# Designing a minibinder for a Luteimonas GntR-type protein

The target is an HTH gntR-type domain-containing protein from unclassified Luteimonas.

Target sequence: MNADSKRIYMHRTLKRALRAGRYAPGEHLDVAALADEYGVSGVPIRAALQRLLGEGLIEDHHREGMHVPLPDESELRQHYEWMQRLTMMACDMPVRPAAPASSTPAPDSTNTATQTWALFDSIAEAIDLKDMRAAIRLANDRLAPIRHAKLDLLPNAEADLAELCRLWQQRDLASLKAELHVYFERRKVLASRIVTTLRARRTQR

Starting binder: MKLSKDEIEELVLAAMTLYDDGGDKSVLEAILRILAKNLDDEELFKALKEVFWFKPKSEIERKVREFKGR

Computed backbone of the complex, before any changes:
Amino acid sequence: MNADSKRIYMHRTLKRALRAGRYAPGEHLDVAALADEYGVSGVPIRAALQRLLGEGLIEDHHREGMHVPLPDESELRQHYEWMQRLTMMACDMPVRPAAPASSTPAPDSTNTATQTWALFDSIAEAIDLKDMRAAIRLANDRLAPIRHAKLDLLPNAEADLAELCRLWQQRDLASLKAELHVYFERRKVLASRIVTTLRARRTQR
Amino acid sequence: MKLSKDEIEELVLAAMTLYDDGGDKSVLEAILRILAKNLDDEELFKALKEVFWFKPKSEIERKVREFKGR
Repeated sequence: MNADSKRIYMHRTLKRALRAGRYAPGEHLDVAALADEYGVSGVPIRAALQRLLGEGLIEDHHREGMHVPLPDESELRQHYEWMQRLTMMACDMPVRPAAPASSTPAPDSTNTATQTWALFDSIAEAIDLKDMRAAIRLANDRLAPIRHAKLDLLPNAEADLAELCRLWQQRDLASLKAELHVYFERRKVLASRIVTTLRARRTQR
Repeated sequence: MKLSKDEIEELVLAAMTLYDDGGDKSVLEAILRILAKNLDDEELFKALKEVFWFKPKSEIERKVREFKGR
């Protein structure tokens, strides 16, 4: 793989790692540690981190280096508000029909945070408005590390997700819009508790 | 025709890029079929998991069987 391909690959790979919760909110993204983890030099790592910074998916803490974002309570509430408005607006847009079911889903264990990301990515993918699709994808990616880190604070997270998925699969957009409103209101109410918990976990690191 | 290790890696990257950027689904499918012809089951599983990182293991295993004609 040539140098340009390595930079693109590392950007795609680190973005996937952020989405998967591999790095916790507030975590330092150390170039040497990442280079060791992925078996590459620091050059493609630094380039990938600069790209992620420009996308708004990580933060530059100057002397302390690049970090996974850890929003304060107001910022987290605003992220939920933005995603709420985007996804509810998507319910008012023309969307592609649901694909026919390919087969009965196999039973497996999966992480609610990853499946939440997949739901919102599926909604974004179905919209025929490029700028709105991009906005939903960015908001979804920003929330992904937080979803992984706060799973134990949301006891109904699996049931909430199952209902959203059901309504989306049926393209019952009016009911989905109403359920998205409730879903994000709950998260905004919990924003203070989420941030307090995430800051406590960062201090223990 | 046999693809080199570097060509396999570039195809995996192309598939990741097409998936991430919402590219043409039929082109993505064609790349995955080429990978299936050149990779064994374990190698194909790893490649598919890189592209479809959010899918559970059982779904990736099902995709391997589908691309291998099983």

All structures and binding effects here are inferred by computation, not observed in experiments.

## Round 1: Glu10Arg and Ser58Leu

Would this variant bind less well than the starting design?

Prediction: Yes, far less well. Glu10, in the binder's first helix, hydrogen-bonds to target Ser5, while Ser58, in the fourth, only grazes target Ala106 and Asp108. The variant has no reliable placement, so the contacts cannot show whether charge reversal or added bulk is responsible.

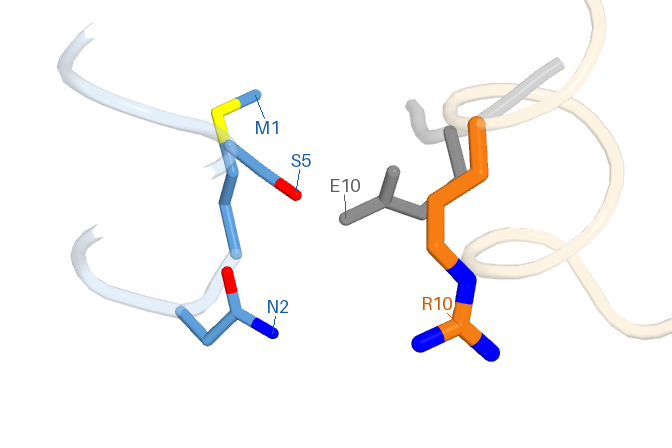
Glu10Arg near target Met1, Asn2 and Ser5, with the old side chain gray, the new one orange and target residues blue. Dashes in these pictures mark polar contacts in a single prediction; the discussion ignores those that don't recur across predictions.

## Round 2: Asp21Gly and Glu50His

Are these replacements likely to strengthen binding?

Prediction: No, they are probably neutral. Gly21 gives up the first helix's Asp21 salt bridge to target Arg12, and binder Lys25 loses its bridge to target Glu125. In the third helix, His50 trades glutamate's hydrogen bond and packing with target Tyr9 for similar contacts with Thr13. Gains and losses may cancel, and the starting design remains the incumbent.

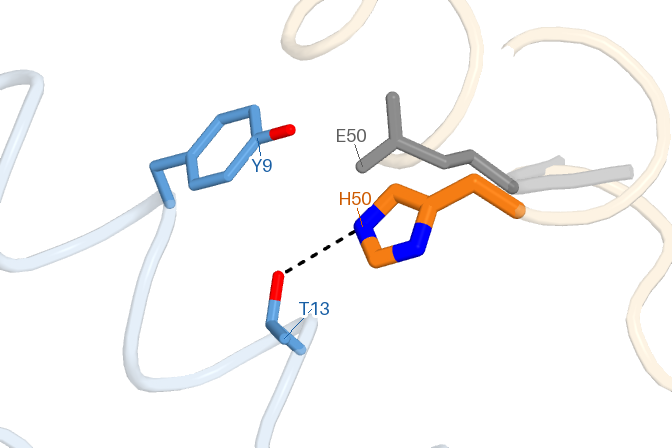
Glu50His beside target Tyr9 and Thr13.

## Round 3: Trp53Arg and Ser58Asn

Does this pair sacrifice binding strength?

Prediction: Yes, a great deal. The binder's loop residue Trp53 lies against target Arg16, Arg19, Ala20 and Trp117, and the variant cannot be placed with confidence. Arginine plausibly brings repulsion where an aromatic ring fitted, though Asn58 may contribute.

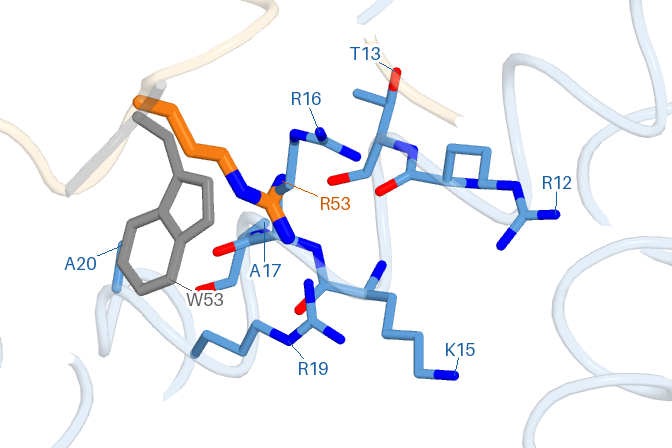
Trp53Arg, overlaid on the earlier design's pose, near target Arg16, Arg19 and Ala20.

## Round 4: Lys25Glu and Glu50Asp

Do these replacements improve, impair or maintain binding?

Prediction: They likely impair it severely, leaving no convincing bound arrangement. Glu25, in the binder's second helix, would set like charges together where lysine paired with target Glu125. The shorter Asp50 may also fall short of target Tyr9.

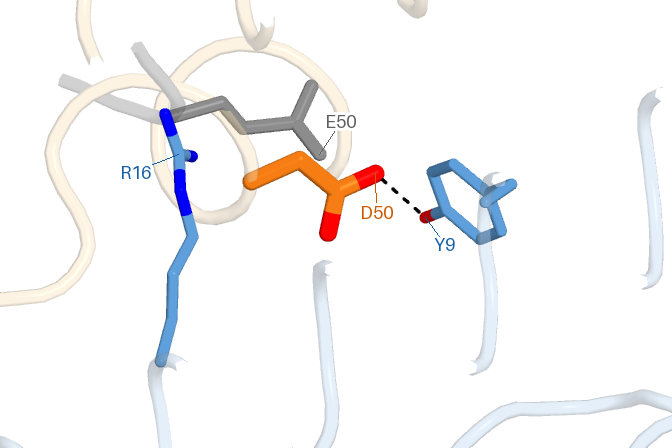
Glu50Asp near target Tyr9 and Arg16.

## Round 5: Thr17Ile and Glu50His

How does this pair change binding?

Prediction: It boosts binding, and the variant becomes the incumbent. In the first helix, Thr17 rested against target Arg12, whereas Ile17 meets Ile8, a suitably hydrophobic partner. His50 keeps the contacts with target Tyr9 and adds hydrogen bonding and packing with Thr13. Binder Trp53 also reaches target Thr114. The credit cannot be divided between the replacements.

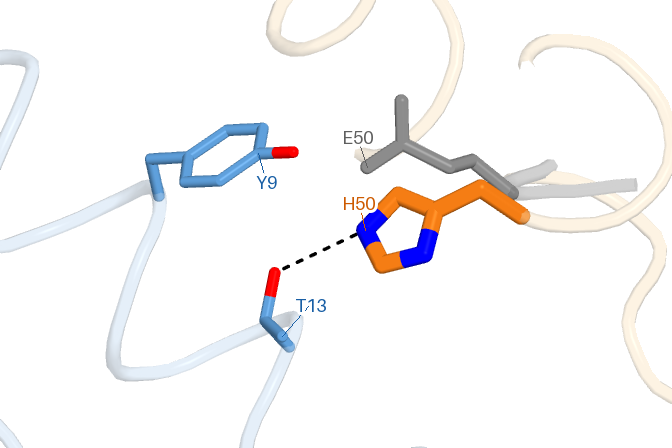
Glu50His with target Tyr9 and Thr13.

## Round 6: Glu10Gln and Ile17His

Would this variant bind less well than the incumbent?

Prediction: Yes, much less well, with no dependable pose. Gln10 removes the charge from the binder's partner for target Ser5, and His17 puts a polar ring where isoleucine met target Ile8. Either could be costly.

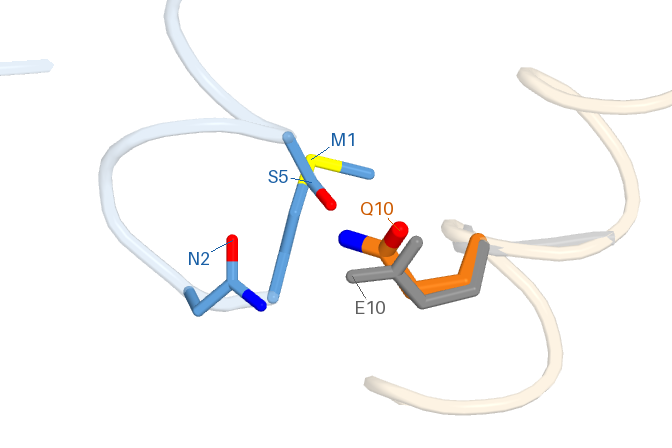
Glu10Gln, overlaid on the earlier design's pose, near target Met1, Asn2 and Ser5.

## Round 7: Ile17Thr and Phe54Leu

Is this combination likely to strengthen binding?

Prediction: No, it probably weakens it greatly. Thr17 leaves target Ile8 and hydrogen-bonds to Arg12. In the binder's loop, Leu54 still touches target Trp117 and Ala118 but lacks phenylalanine's broad ring, which may fit them better. Binder Asp20 also loses packing against target Arg12, and Trp53 against Thr114.

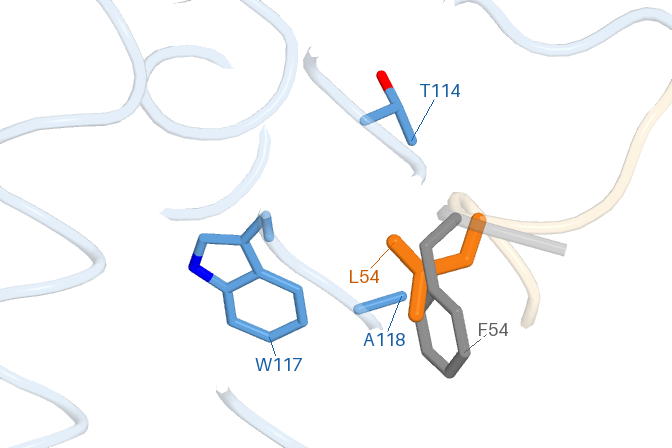
Phe54Leu beside target Thr114, Trp117 and Ala118.

## Round 8: Phe54Ile and Lys57Val

Do these replacements sacrifice binding strength?

Prediction: Yes, strength is sacrificed. Ile54 retains target Trp117 and Ala118 and adds Thr114, which binder Trp53 loses. In the fourth helix, Val57 drops lysine's faint contact with target Asp108. Touching more residues apparently does not make up for the missing ring.

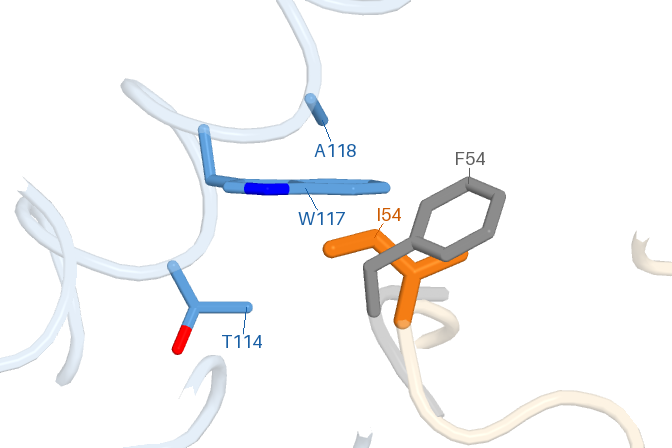
Phe54Ile beside target Thr114, Trp117 and Ala118.

## Round 9: Leu13Ile and Ile17Leu

Does this exchange improve, impair or maintain binding?

Prediction: It likely impairs it badly, and the binder's position becomes uncertain. In the incumbent's first helix, Leu13 nestles against target Ser5, Ile8 and Tyr9, with Ile17 also on Ile8. These replacements change only branching, suggesting that shape matters here as well as hydrophobicity.

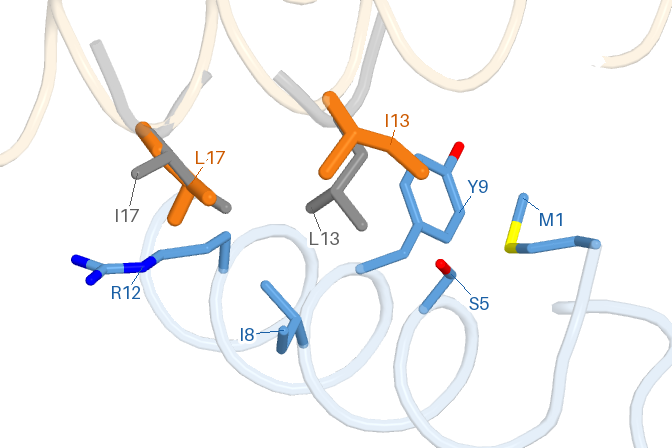
Leu13Ile and Ile17Leu near target Ser5, Ile8, Tyr9 and Arg12.

## Round 10: Glu9Tyr and Lys57Arg

What does this pair do to binding?

Prediction: It boosts binding, giving a new incumbent. Glu9, in the first helix, only brushed target Met1, while the new tyrosine lays its ring against Met1 and the target's own Tyr9. Binder Val12 gains contact with that target tyrosine as His50 loses it. Arg57 has no lasting target contact, so added packing is a plausible but unproven explanation.

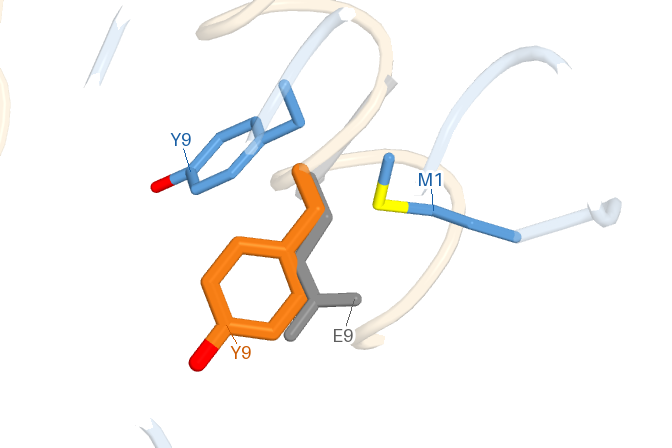
Glu9Tyr beside target Met1 and Tyr9.

## Round 11: Phe54Leu and Glu59Lys

Would this variant bind less well than the incumbent?

Prediction: Yes, far less well. Leu54 keeps target Trp117 and Ala118, and Lys59, in the fourth helix, skims target Ala106 where glutamate had no stable partner. Binder Val12 and Asp20 lose packing, and His50 switches its hydrogen bond from target Thr13 to Tyr9. Removing the ring may unsettle the wider interface.

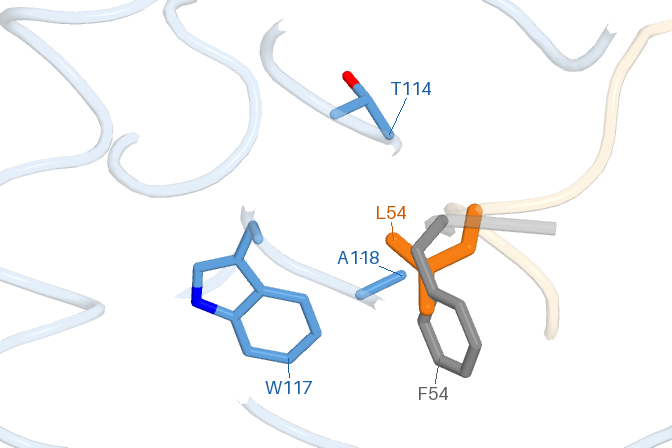
Phe54Leu near target Thr114, Trp117 and Ala118.

## Round 12: Asp20Glu and Phe54Ile

Are these replacements likely to strengthen binding?

Prediction: No, they probably weaken it sharply. In the first helix, the longer Glu20 keeps salt bridges to target Arg12 and Arg16 and adds Arg19, but its packing shifts from Arg12 to Arg16. Binder Val51 loses its backbone hydrogen bond to target Arg16, and Ile54 again takes over target Thr114 from Trp53. The extra charge pairing does not rescue this combination.

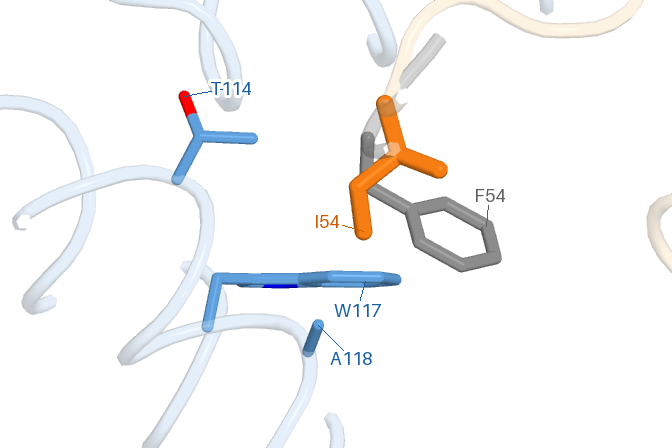
Phe54Ile near target Thr114, Trp117 and Ala118.

## Round 13: Trp53Pro and Arg57Asp

Does this pair sacrifice binding strength?

Prediction: Yes, heavily, and no trustworthy complex emerges. Proline constrains the binder's loop and is too small to span target Arg16, Arg19, Ala20, Thr114 and Trp117 as tryptophan does. Arg57 has no regular contact to lose, though aspartate might repel target Asp108.

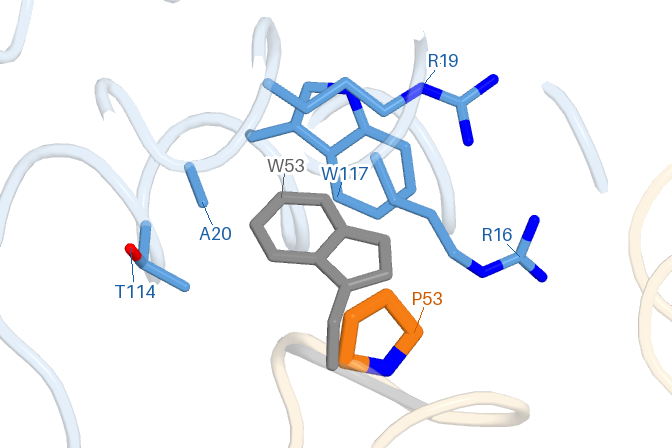
Trp53Pro, overlaid on the earlier design's pose, near target Arg16, Arg19, Ala20, Thr114 and Trp117.

## Round 14: Tyr9Glu and Pro56Ala

Do these replacements improve, impair or maintain binding?

Prediction: They likely maintain it, and the incumbent stays. Binder Glu9 holds on to target Met1 but not target Tyr9, which Val12 also leaves and His50 regains. Ala56, like proline, only skirts the target loop around Asp108. The binder's tyrosine therefore looks dispensable here, which casts doubt on its role in round 10.

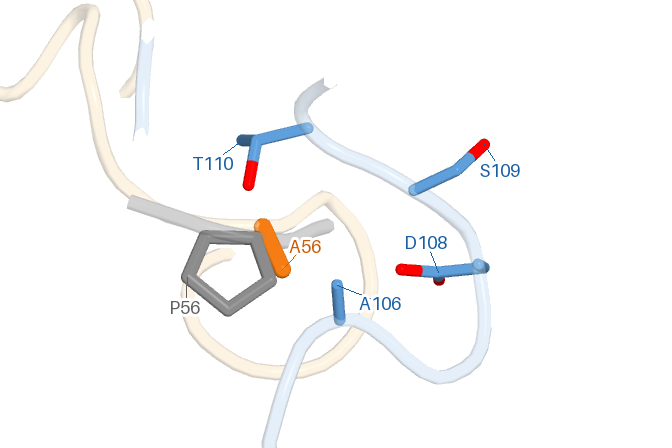
Pro56Ala near target Ala106, Asp108, Ser109 and Thr110.

## Round 15: Phe54Leu and Arg57Lys

How do these replacements change binding?

Prediction: They erode it greatly. Leu54 keeps target Trp117 but loses Ala118, while binder Asp20 and Trp53 lose packing against target Arg12 and Thr114, respectively. Neither residue at binder position 57 engages the target consistently, so the missing ring is the likelier cause.

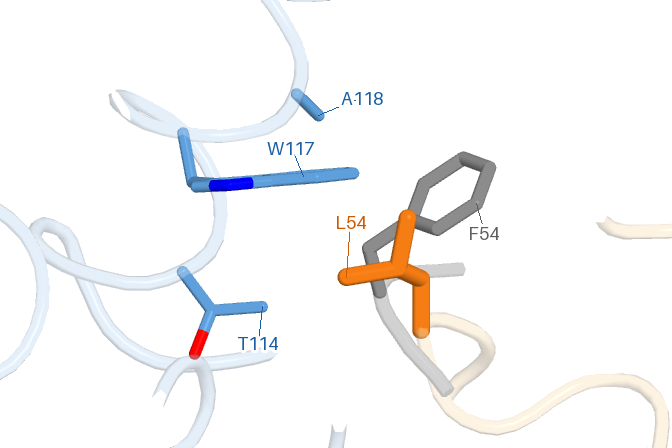
Phe54Leu with target Thr114, Trp117 and Ala118.

## Round 16: Asp6Met and Glu59Ser

Would this variant bind less well than the incumbent?

Prediction: Yes, much less well. In the first helix, Met6 exchanges aspartate's hydrogen bond to the backbone of target Met1 for packing. Ser59 gains a hydrogen bond to target Asp108, and binder Asp20 a salt bridge to target Arg19. The lost backbone bond may matter, but the contacts do not explain so large a drop.

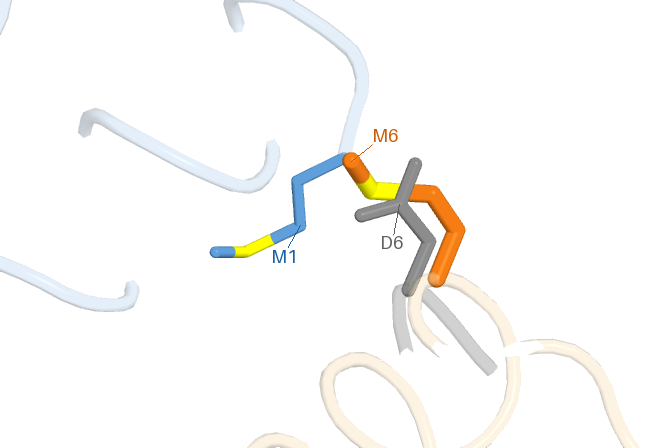
Asp6Met beside target Met1.

## What this target wants from a binder

The best design comes from round 10 and carries Glu9Tyr, Thr17Ile, Glu50His and Lys57Arg. It is predicted to bind far better than the start, with a confidently modelled interface.

Final binder: MKLSKDEIYELVLAAMILYDDGGDKSVLEAILRILAKNLDDEELFKALKHVFWFKPRSEIERKVREFKGR

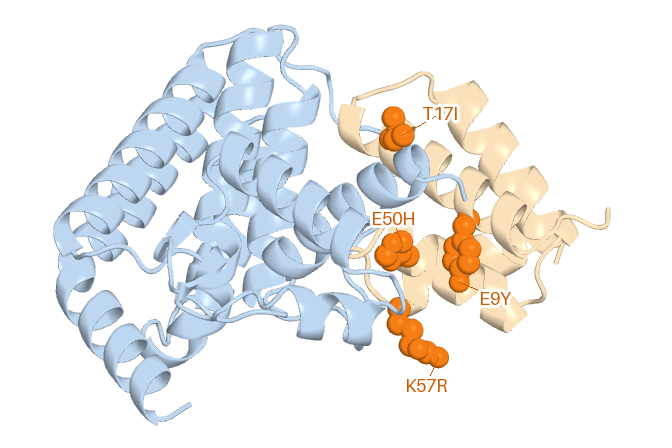
The final complex, with the target pale blue, the binder pale orange and side chains that differ from the start as orange spheres.

Because replacements come in pairs, preferences at single positions are inferences. Along the binder's first helix, the predictions favor acidic Asp6 and Glu10 for hydrogen bonds to target Met1 and Ser5. They favor hydrophobic Leu13, Met16 and Ile17 against the face bearing target Ile8, Tyr9 and Arg12, with Ile17 resting on Arg12 in the final model. Binder Asp20 supplies a negative charge for target Arg12 and Arg16.

Further along the binder, they favor His50 against target Thr13, backbone hydrogen bonds from positions 50 and 51 to target Arg16, and aromatic rings at 53 and 54 around target Trp117. Binder positions 9, 21 and 56 appear more forgiving.

The predictions argue against replacing Trp53 or Phe54, since every such variant fares worse, even when the substitute is hydrophobic. They also discourage swapping the side chains at 13 and 17, removing the acids at 6 and 10, and assuming that an extra contact will raise predicted affinity.